# Side-chain replacements in a nanobody designed against a DUF7689 domain-containing protein

The target is a DUF7689 domain-containing protein from Planctomycetota.

Target sequence: MEADENFPRLTPENHRVTSPAMIDYNCIAWAAGDTERWWEPGVFWPIVSPPDEYGIGILETAFKSLGFEACNGEESDPGFEKIAIYGNNLFYTHAARQLPTGKWTSKLGKLEDIEHDTPDVVAGGIYGDSKTRVT

Starting nanobody, numbered sequentially: QLQLQESGPGLVKPSETLSLTCTVSGGSVLTSGIISGWIRQPPGKGLEWIGHISSRRRTKYEPSLENRVTISVDTSKNQFSLKLSSVTAADTAVYYCARWDPGLRELHRGQGTLVTVSS

Here is the predicted structure of the unmutated complex.
């Protein structure tokens, strides 16, 4: 995949496509390890959340309900999975999962799944910046 | 395909109101579950979310801007808009309109428009 205004930091060298485009699951489901459902508050979601609240804290709380805890850093910790949460205090835009190799995987909306070197690779455009990590 | 286009003056005087419009094509400005909003990027800084309006016309704004910002919808023109009052040089930025939903089926951003606040 090539860089564009949506993904200005994506290069042929810092990622690879790992699965074809699919509409059966979104990036949140993918980060949680689910390829069978689309995750969104009020439809399929691990907790009850306040209506019309969609800041990154809503996504952080959802992952914490699944057993994750807040963490700092991108380094792989043996026996732990990390999630990078993208967006702002008004709404979340993306979630990526760290692989055992220390690289990251993302579902790009309705597009392909990718493996990418760092959380920053998919940042800077449509997703904004990575703000929070949980493990 | 859904397309978003920002429009409005590129130059605004201090203390006046910045007014921008986002024209939606390829879909309705009020689609159930789709949220419309505004973001900006000041020179040399990251993206800042300004606020959004839901398909039920409920608004939510960045707390630091809340007393100066209004986001509204005009269904007759298929547009949503931003008004930011009492602007200063700190409000100089590239402004983007955006549309998204909580499931992230839709995440679209306009090309952006530079607004300069200057005497």
């Amino acid at each position: 995949m090539e860089a564009d205004e949506n993904f200005p930091r994506l290069t042929p060298e810092n990622h690879r496509v790992t699965s074809p485009a699919m509409i059966d699951y979104n990036c949140i489901a993918w980060a949680a390890g689910d390829t069978e459902r689309w995750w969104e508050p009020g439809v399929f979601w691990p907790i009850v959340s306040p209506p019309d609240e969609y800041g990154i804290g809503i996504l952080e709380t959802a992952f914490k309900s699944l057993g994750f805890e807040a963490c700092n850093g991108e380094e792989s910790d043996p026996g732990f999975e990390k999630i990078a949460i993208y967006g702002n205090n008004l709404f979340y835009t993306h979630a990526a999962r760290q692989l055992p190799t220390g690289k990251w995987t993302s579902k790009l909306g309705k597009l392909e799944d990718i493996e990418h070197d760092t959380p920053d690779v998919v940042a800077g455009g449509i997703y904004g910046d990575s703000k929070t990590r949980v493990t | 395909q859904l397309q978003l286009q920002e429009s409005g003056p590129g130059l605004v005087k201090p203390s006046e109101t910045l007014s921008l419009t986002c024209t939606v094509s390829g879909g309705s400005v009020l689609t159930s579950g789709i949220i419309s909003g505004w973001i900006r990027q000041p020179p040399g800084k990251g993206l800042e979310w300004i606020g959004h309006i839901s398909s039920r016309r409920r608004t939510k704004y960045e707390p630091s801007l809340e007393n100066r910002v209004t986001i509204s919808v005009d269904t007759s023109k298929n547009q949503f808009s931003l008004k930011l009052s009492s602007v200063t040089a700190a409000d100089t930025a590239v402004y983007y309109c955006a549309r998204w939903d909580p499931g992230l089926r839709e995440l679209h951003r306009g090309q952006g428009t530079l607004v300069t606040v200057s005497s």

All structures and binding effects described here are computational predictions, not measurements.

1. After H108Y, the predicted affinity for the target is about the same. His108, in the binder's CDR3, only grazes target Ile126, and tyrosine does likewise, so the larger ring appears to find nothing more to hold. The starting design remains the parent.

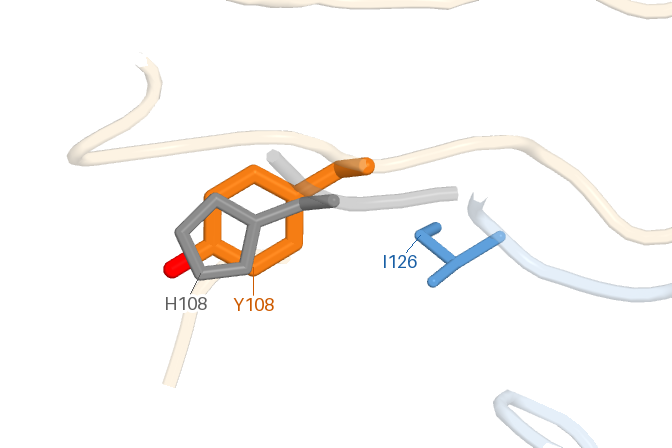
H108Y beside target Ile126, with the old side chain gray, the new one orange and the target residue blue. Each close-up shows one of several predicted models, with close polar atoms joined by dashes; a bond that most other predictions lack is treated as absent in the text.

2. What W100V, L107M and H108L produce together is far weaker predicted binding. In the parent's CDR3, Trp100 rests against target Tyr54 and Phe91, and Leu107 against target Ile126 and Tyr127. The candidate cannot be placed reliably on the target. Loss of the broad indole ring is a plausible cause, although it is not tested alone. The parent is kept.

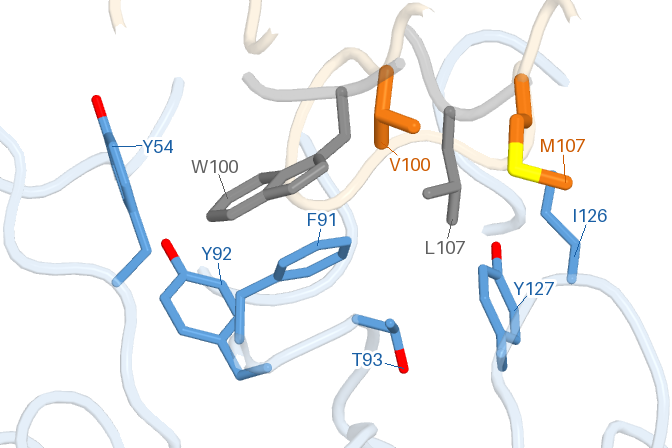
W100V and L107M with target Tyr54, Phe91, Ile126 and Tyr127.

3. For Y61I, G103W and L107F, the computed change in binding is a large decrease. In the parent, Tyr61 of CDR2 hardly reaches target Leu90, whereas the Gly103 backbone hydrogen-bonds to target Asn26 and Trp38. Tryptophan may obstruct that close approach, but no dependable pose emerges to show this or the effect of Phe107. The parent stands.

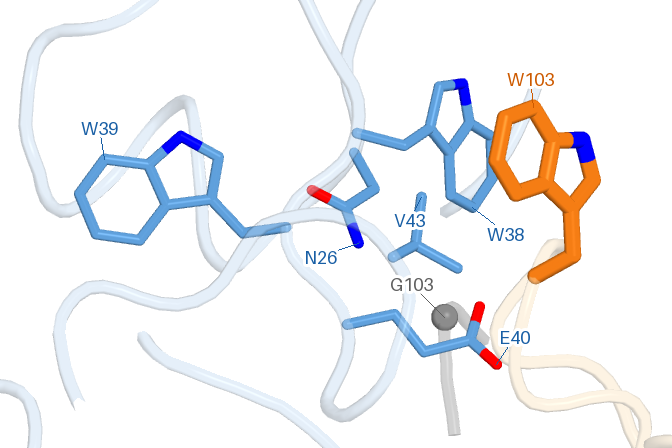
G103W with target Asn26, Trp38, Trp39 and Glu40.

4. The binder bearing W100H, P102Y and L104W is predicted to engage the target far less tightly than the parent does. The parent's Pro102 fits against target Glu40 and Tyr54, and its Leu104 against target Tyr92 and Thr93. Enlarging both while shrinking Trp100 may spoil the fit of CDR3, though the candidate's placement is too uncertain to tell. None of the replacements is retained.

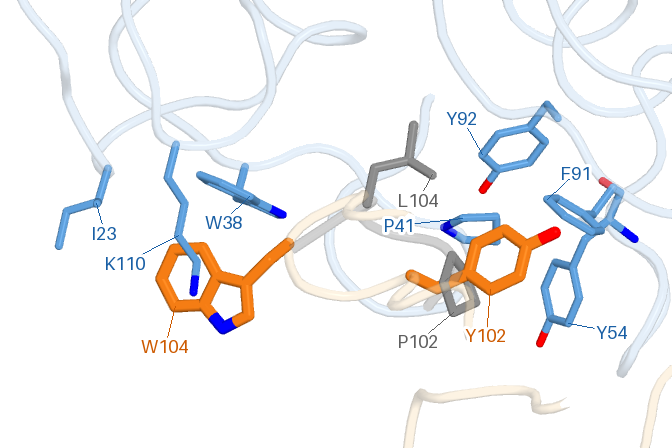
P102Y and L104W laid onto the parent's pose, with target Trp38, Tyr54, Phe91 and Tyr92.

5. In the R105M variant, modelled recognition of the target is better. Binder Arg105 lies against target Trp38 and forms a salt bridge with target Glu40. With methionine the pose shifts, and the side chain settles among target Cys27, Ile28, Tyr92 and Thr93. Binder Ile35 and His52 gain contact with target Phe91, and framework Trp49 gains a backbone hydrogen bond to target Asn89. In exchange, binder Trp100 leaves target Tyr54, and binder Pro102 and Gly103 lose backbone hydrogen bonds to target Tyr92 and Trp38, respectively. An uncharged side chain probably suits this partly nonpolar site well enough to repay those losses. This candidate becomes the parent.

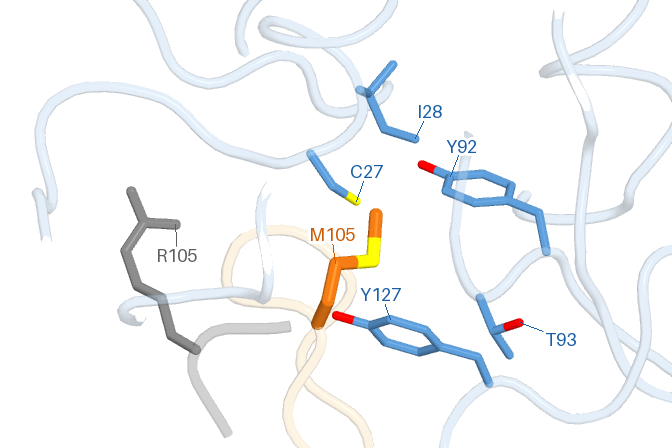
R105M, with the old binder laid onto the new pose, among target Cys27, Ile28, Tyr92 and Thr93.

6. The combination of P102A, L104I and M105S enhances predicted affinity. Binder Ala102 keeps target Tyr54 but releases Glu40, and Ile104 meets target Trp38 and Lys110 as leucine does. Ser105 trades methionine's packing for a hydrogen bond to the backbone of target Thr93 and contact with target Tyr127. In CDR2, Arg56 reaches target Pro51 and Asp52, and Arg58 pairs with target Glu53. Binder Asp101 also no longer sits close to target Glu40, which may relieve charge repulsion. No single replacement can be credited, and all three pass into the new parent.

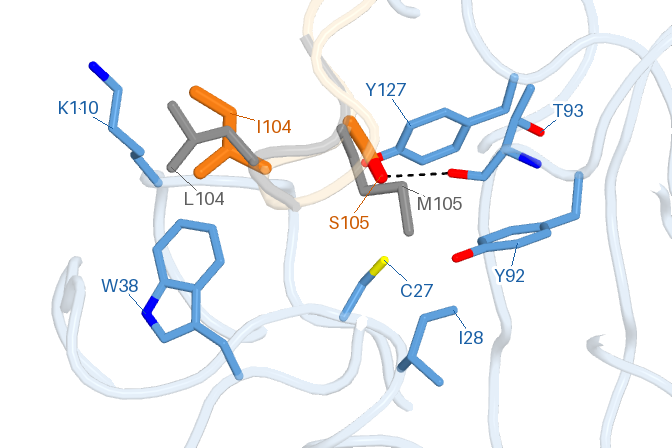
M105S and L104I with target Trp38, Thr93, Lys110 and Tyr127.

7. After H52R, R56N and A102V, the expected affinity is essentially unchanged. Binder Arg52 gains a salt bridge with target Asp52 but gives up target Phe91, Asn56 loses target Pro51, and Val102 adds target Glu40 and Tyr92. Elsewhere, binder Lys60 loses its salt bridge with target Glu53, and Trp49 its hold on target Asn88 and Asn89. Gains and losses seem to cancel, and the parent is kept.

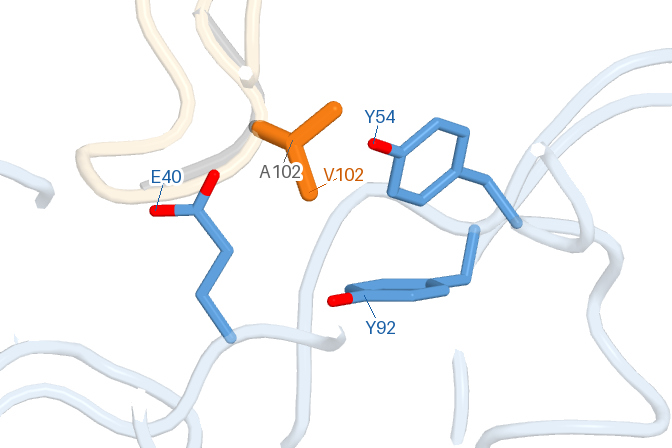
A102V with target Glu40, Tyr54 and Tyr92.

8. Together, A102M, G103Y and I104E produce weaker predicted binding. Binder Met102 adds contact with target Tyr92, and Glu104 forms a salt bridge with target Lys110. Tyr103 leans on target Trp38 and hydrogen-bonds to target Glu40, but the backbone hydrogen bond from Gly103 to target Asn26 disappears. That loss, or the cost of partly burying a glutamate, may outweigh the additions. The parent is unchanged.

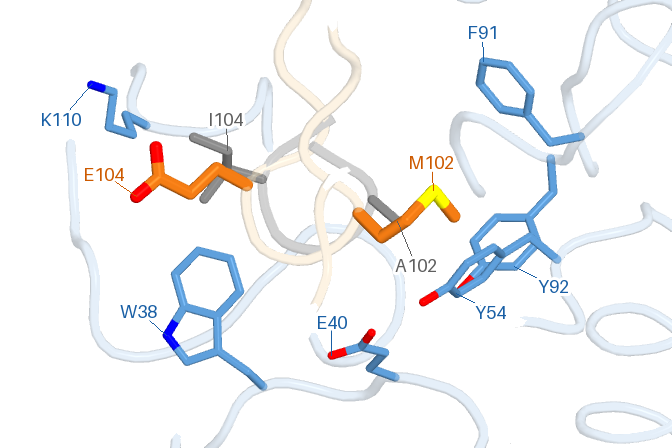
A102M and I104E with target Trp38, Tyr54, Tyr92 and Lys110.

9. For G33R, S55Y and W100F, the computed change in binding is a decrease. Arg33 in CDR1 gains a salt bridge with target Glu40, while Tyr55 in CDR2 finds no lasting partner. Binder Phe100 retains target Phe91 and Thr93 but no longer reaches target Ile126 and Tyr127. The smaller ring is a likely contributor, since tryptophan spans both patches. The parent is retained.

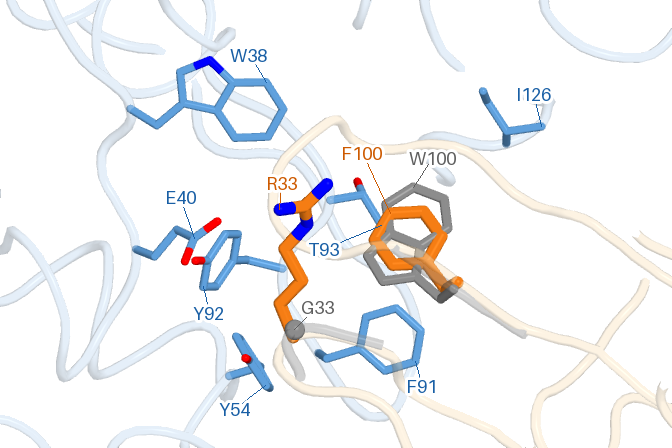
W100F and G33R with target Trp38, Glu40, Phe91, Thr93 and Ile126.

10. The binder bearing I35V, Y61W and G103P is predicted to engage the target about as tightly as the parent does. Val35 in CDR1 keeps target Tyr54 but loses target Phe91, and Trp61 only skims target Leu90. Binder Pro103 preserves the backbone hydrogen bond to target Asn26 and adds contact with target Trp38 and Glu40. Position 103 thus appears to tolerate a compact residue that keeps this bond. The parent stays.

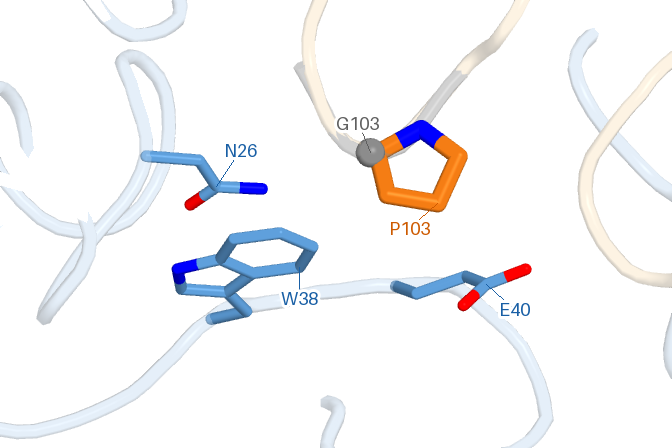
G103P with target Asn26, Trp38 and Glu40.

11. In the I104L variant, modelled recognition is intact. Leucine stays against target Trp38 and loses target Lys110 at little apparent cost. This reversal suggests that L104I is not the main source of the gain in candidate 6. The parent keeps Ile104.

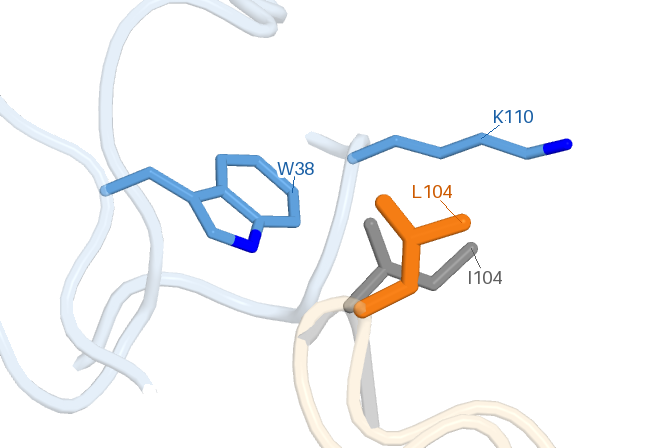
I104L with target Trp38 and Lys110.

12. The E106W replacement is roughly neutral for predicted affinity. Binder Glu106 only brushes target Lys110, whereas tryptophan spreads over target Phe7, Leu108, Gly109, Leu111 and Ile126. Binder Ser105 meanwhile loses target Tyr127. The contacts do not readily explain why so much added packing brings no benefit. The replacement is not carried forward.

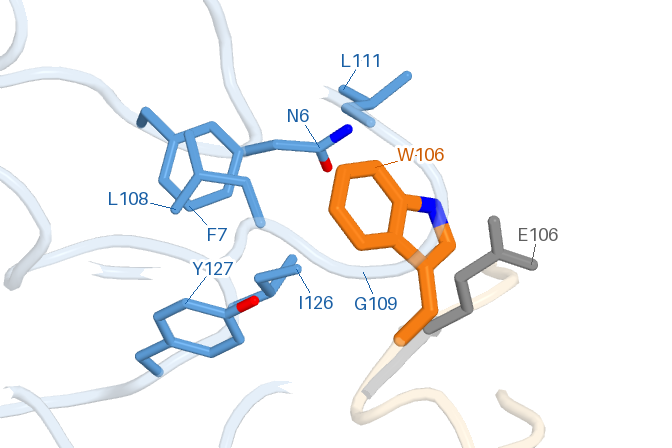
E106W with target Phe7, Leu108, Gly109, Leu111 and Ile126.

13. After S54T, the computed affinity is about the same. At this CDR2 position, serine and threonine both touch and hydrogen-bond to target Asp52, consistent with their shared hydroxyl group. A new salt bridge from binder Arg58 to the same aspartate makes no evident difference. The parent stands.

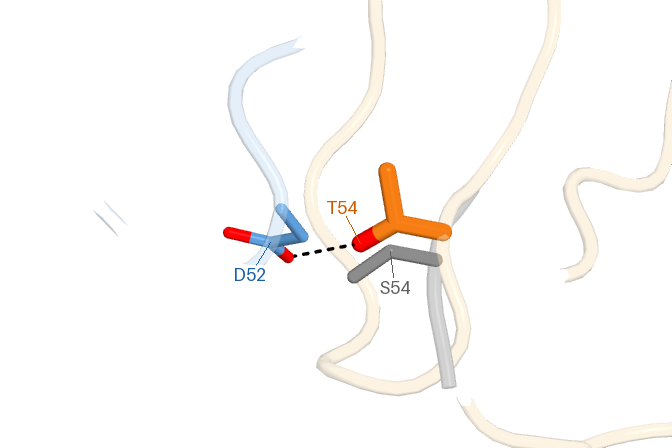
S54T with target Asp52.

14. What T31I, A102F and S105M produce is tighter predicted binding. Binder Phe102 extends from target Tyr54 to Phe91 and Tyr92, placing an aromatic ring within an aromatic cluster. Met105 gives up serine's hydrogen bond and nestles among target Asn26, Cys27, Ile28, Tyr92 and Thr93. Binder Ile104 adds target Ile23 and Gly109, and framework Glu62 meets target Asn89, while binder Trp49 loses target Asn88, Asn89 and Leu90. Position 31 in CDR1 has no stable contact before or after, so fuller CDR3 packing is the likelier explanation, though no replacement is isolated. This candidate becomes the parent.

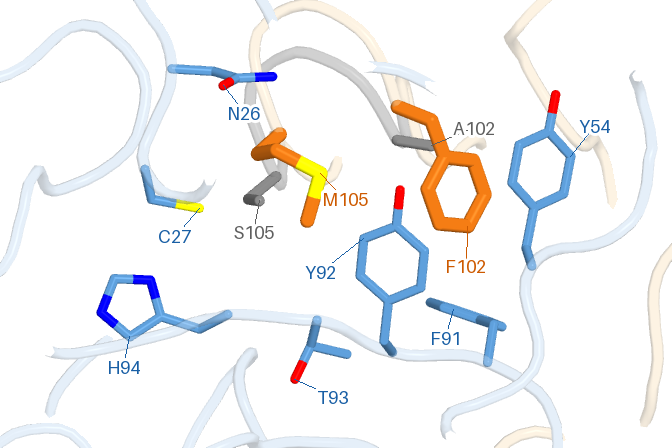
S105M and A102F with target Asn26, Cys27, Tyr54, Phe91, Tyr92 and Thr93.

15. For F102Y, G103M and E106Q, the computed change in binding is a large decrease. Binder Tyr102 hydrogen-bonds to the backbone of target Tyr92 but leaves target Phe91. Met103 lacks the backbone hydrogen bond to target Asn26, and Gln106 only grazes target Lys110. Binder Ile104 also loses target Ile23 and Trp38, although framework Trp49 recovers its earlier contacts. CDR3 appears partly unseated, perhaps by the bulk at position 103. The parent is kept.

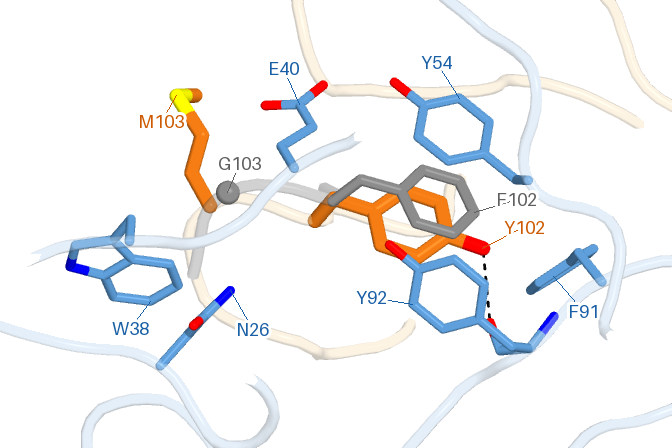
F102Y and G103M with target Asn26, Trp38, Tyr54, Phe91 and Tyr92.

16. The binder bearing W100F, I104L and M105S is predicted to engage the target less tightly than the parent does. Binder Phe100 loses target Tyr127, Leu104 loses target Ile23 and Gly109, and Ser105 exchanges broad packing for a hydrogen bond to the backbone of target Thr93. Leucine and serine are both tolerated in earlier designs, so suspicion falls on W100F, as in candidate 9, though all three may contribute. The parent is retained.

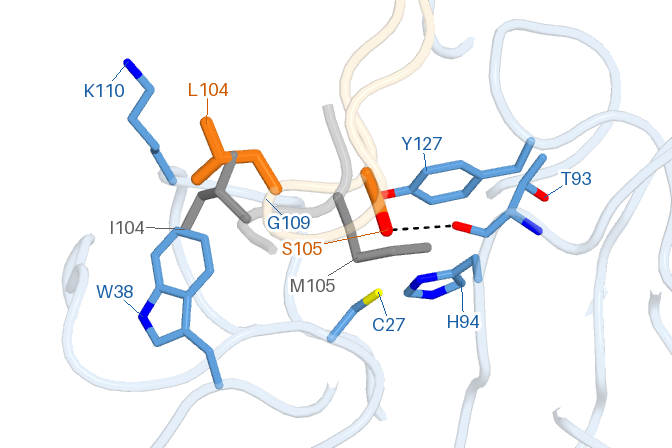
M105S and I104L with target Cys27, Trp38, Thr93, Gly109 and Lys110.

The best design overall is candidate 14, which differs from the start by T31I, P102F, L104I and R105M. Its predicted binding is far better than that of the starting nanobody, and its interface is modelled with confidence.

Final sequence: QLQLQESGPGLVKPSETLSLTCTVSGGSVLISGIISGWIRQPPGKGLEWIGHISSRRRTKYEPSLENRVTISVDTSKNQFSLKLSSVTAADTAVYYCARWDFGIMELHRGQGTLVTVSS

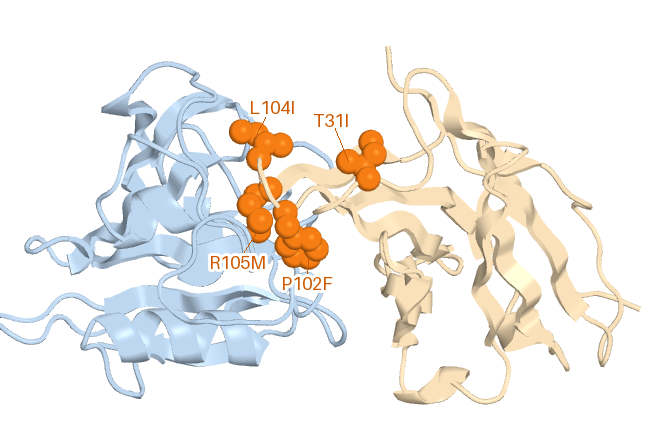
The whole final complex, with the target pale blue, the binder pale orange and side chains that differ from the start as orange spheres.

The predictions favor an interface carried by a largely nonpolar CDR3. Binder Trp100 spans target Phe91, Thr93 and Tyr127, and Phe102 joins target Tyr54, Phe91 and Tyr92. Glycine or proline at binder position 103 preserves the backbone hydrogen bond to target Asn26, and a branched aliphatic residue at 104 covers target Trp38. Position 105 favors an uncharged side chain near target Thr93: methionine improves on arginine by itself, and serine also serves in one setting. Around this core, binder Ile35, Trp49 and His52 contact target Phe91, while Ser54, Arg56, Arg58 and Lys60 of CDR2 offer hydroxyl and basic groups to target Asp52 and Glu53.

The predictions disfavor smaller residues at binder position 100 and bulky ones at 103, although both trends come only from combined replacements. Larger aromatic residues at 106 or 108 bring no computed benefit, and new salt bridges do not appear to compensate for disturbing the CDR3 core.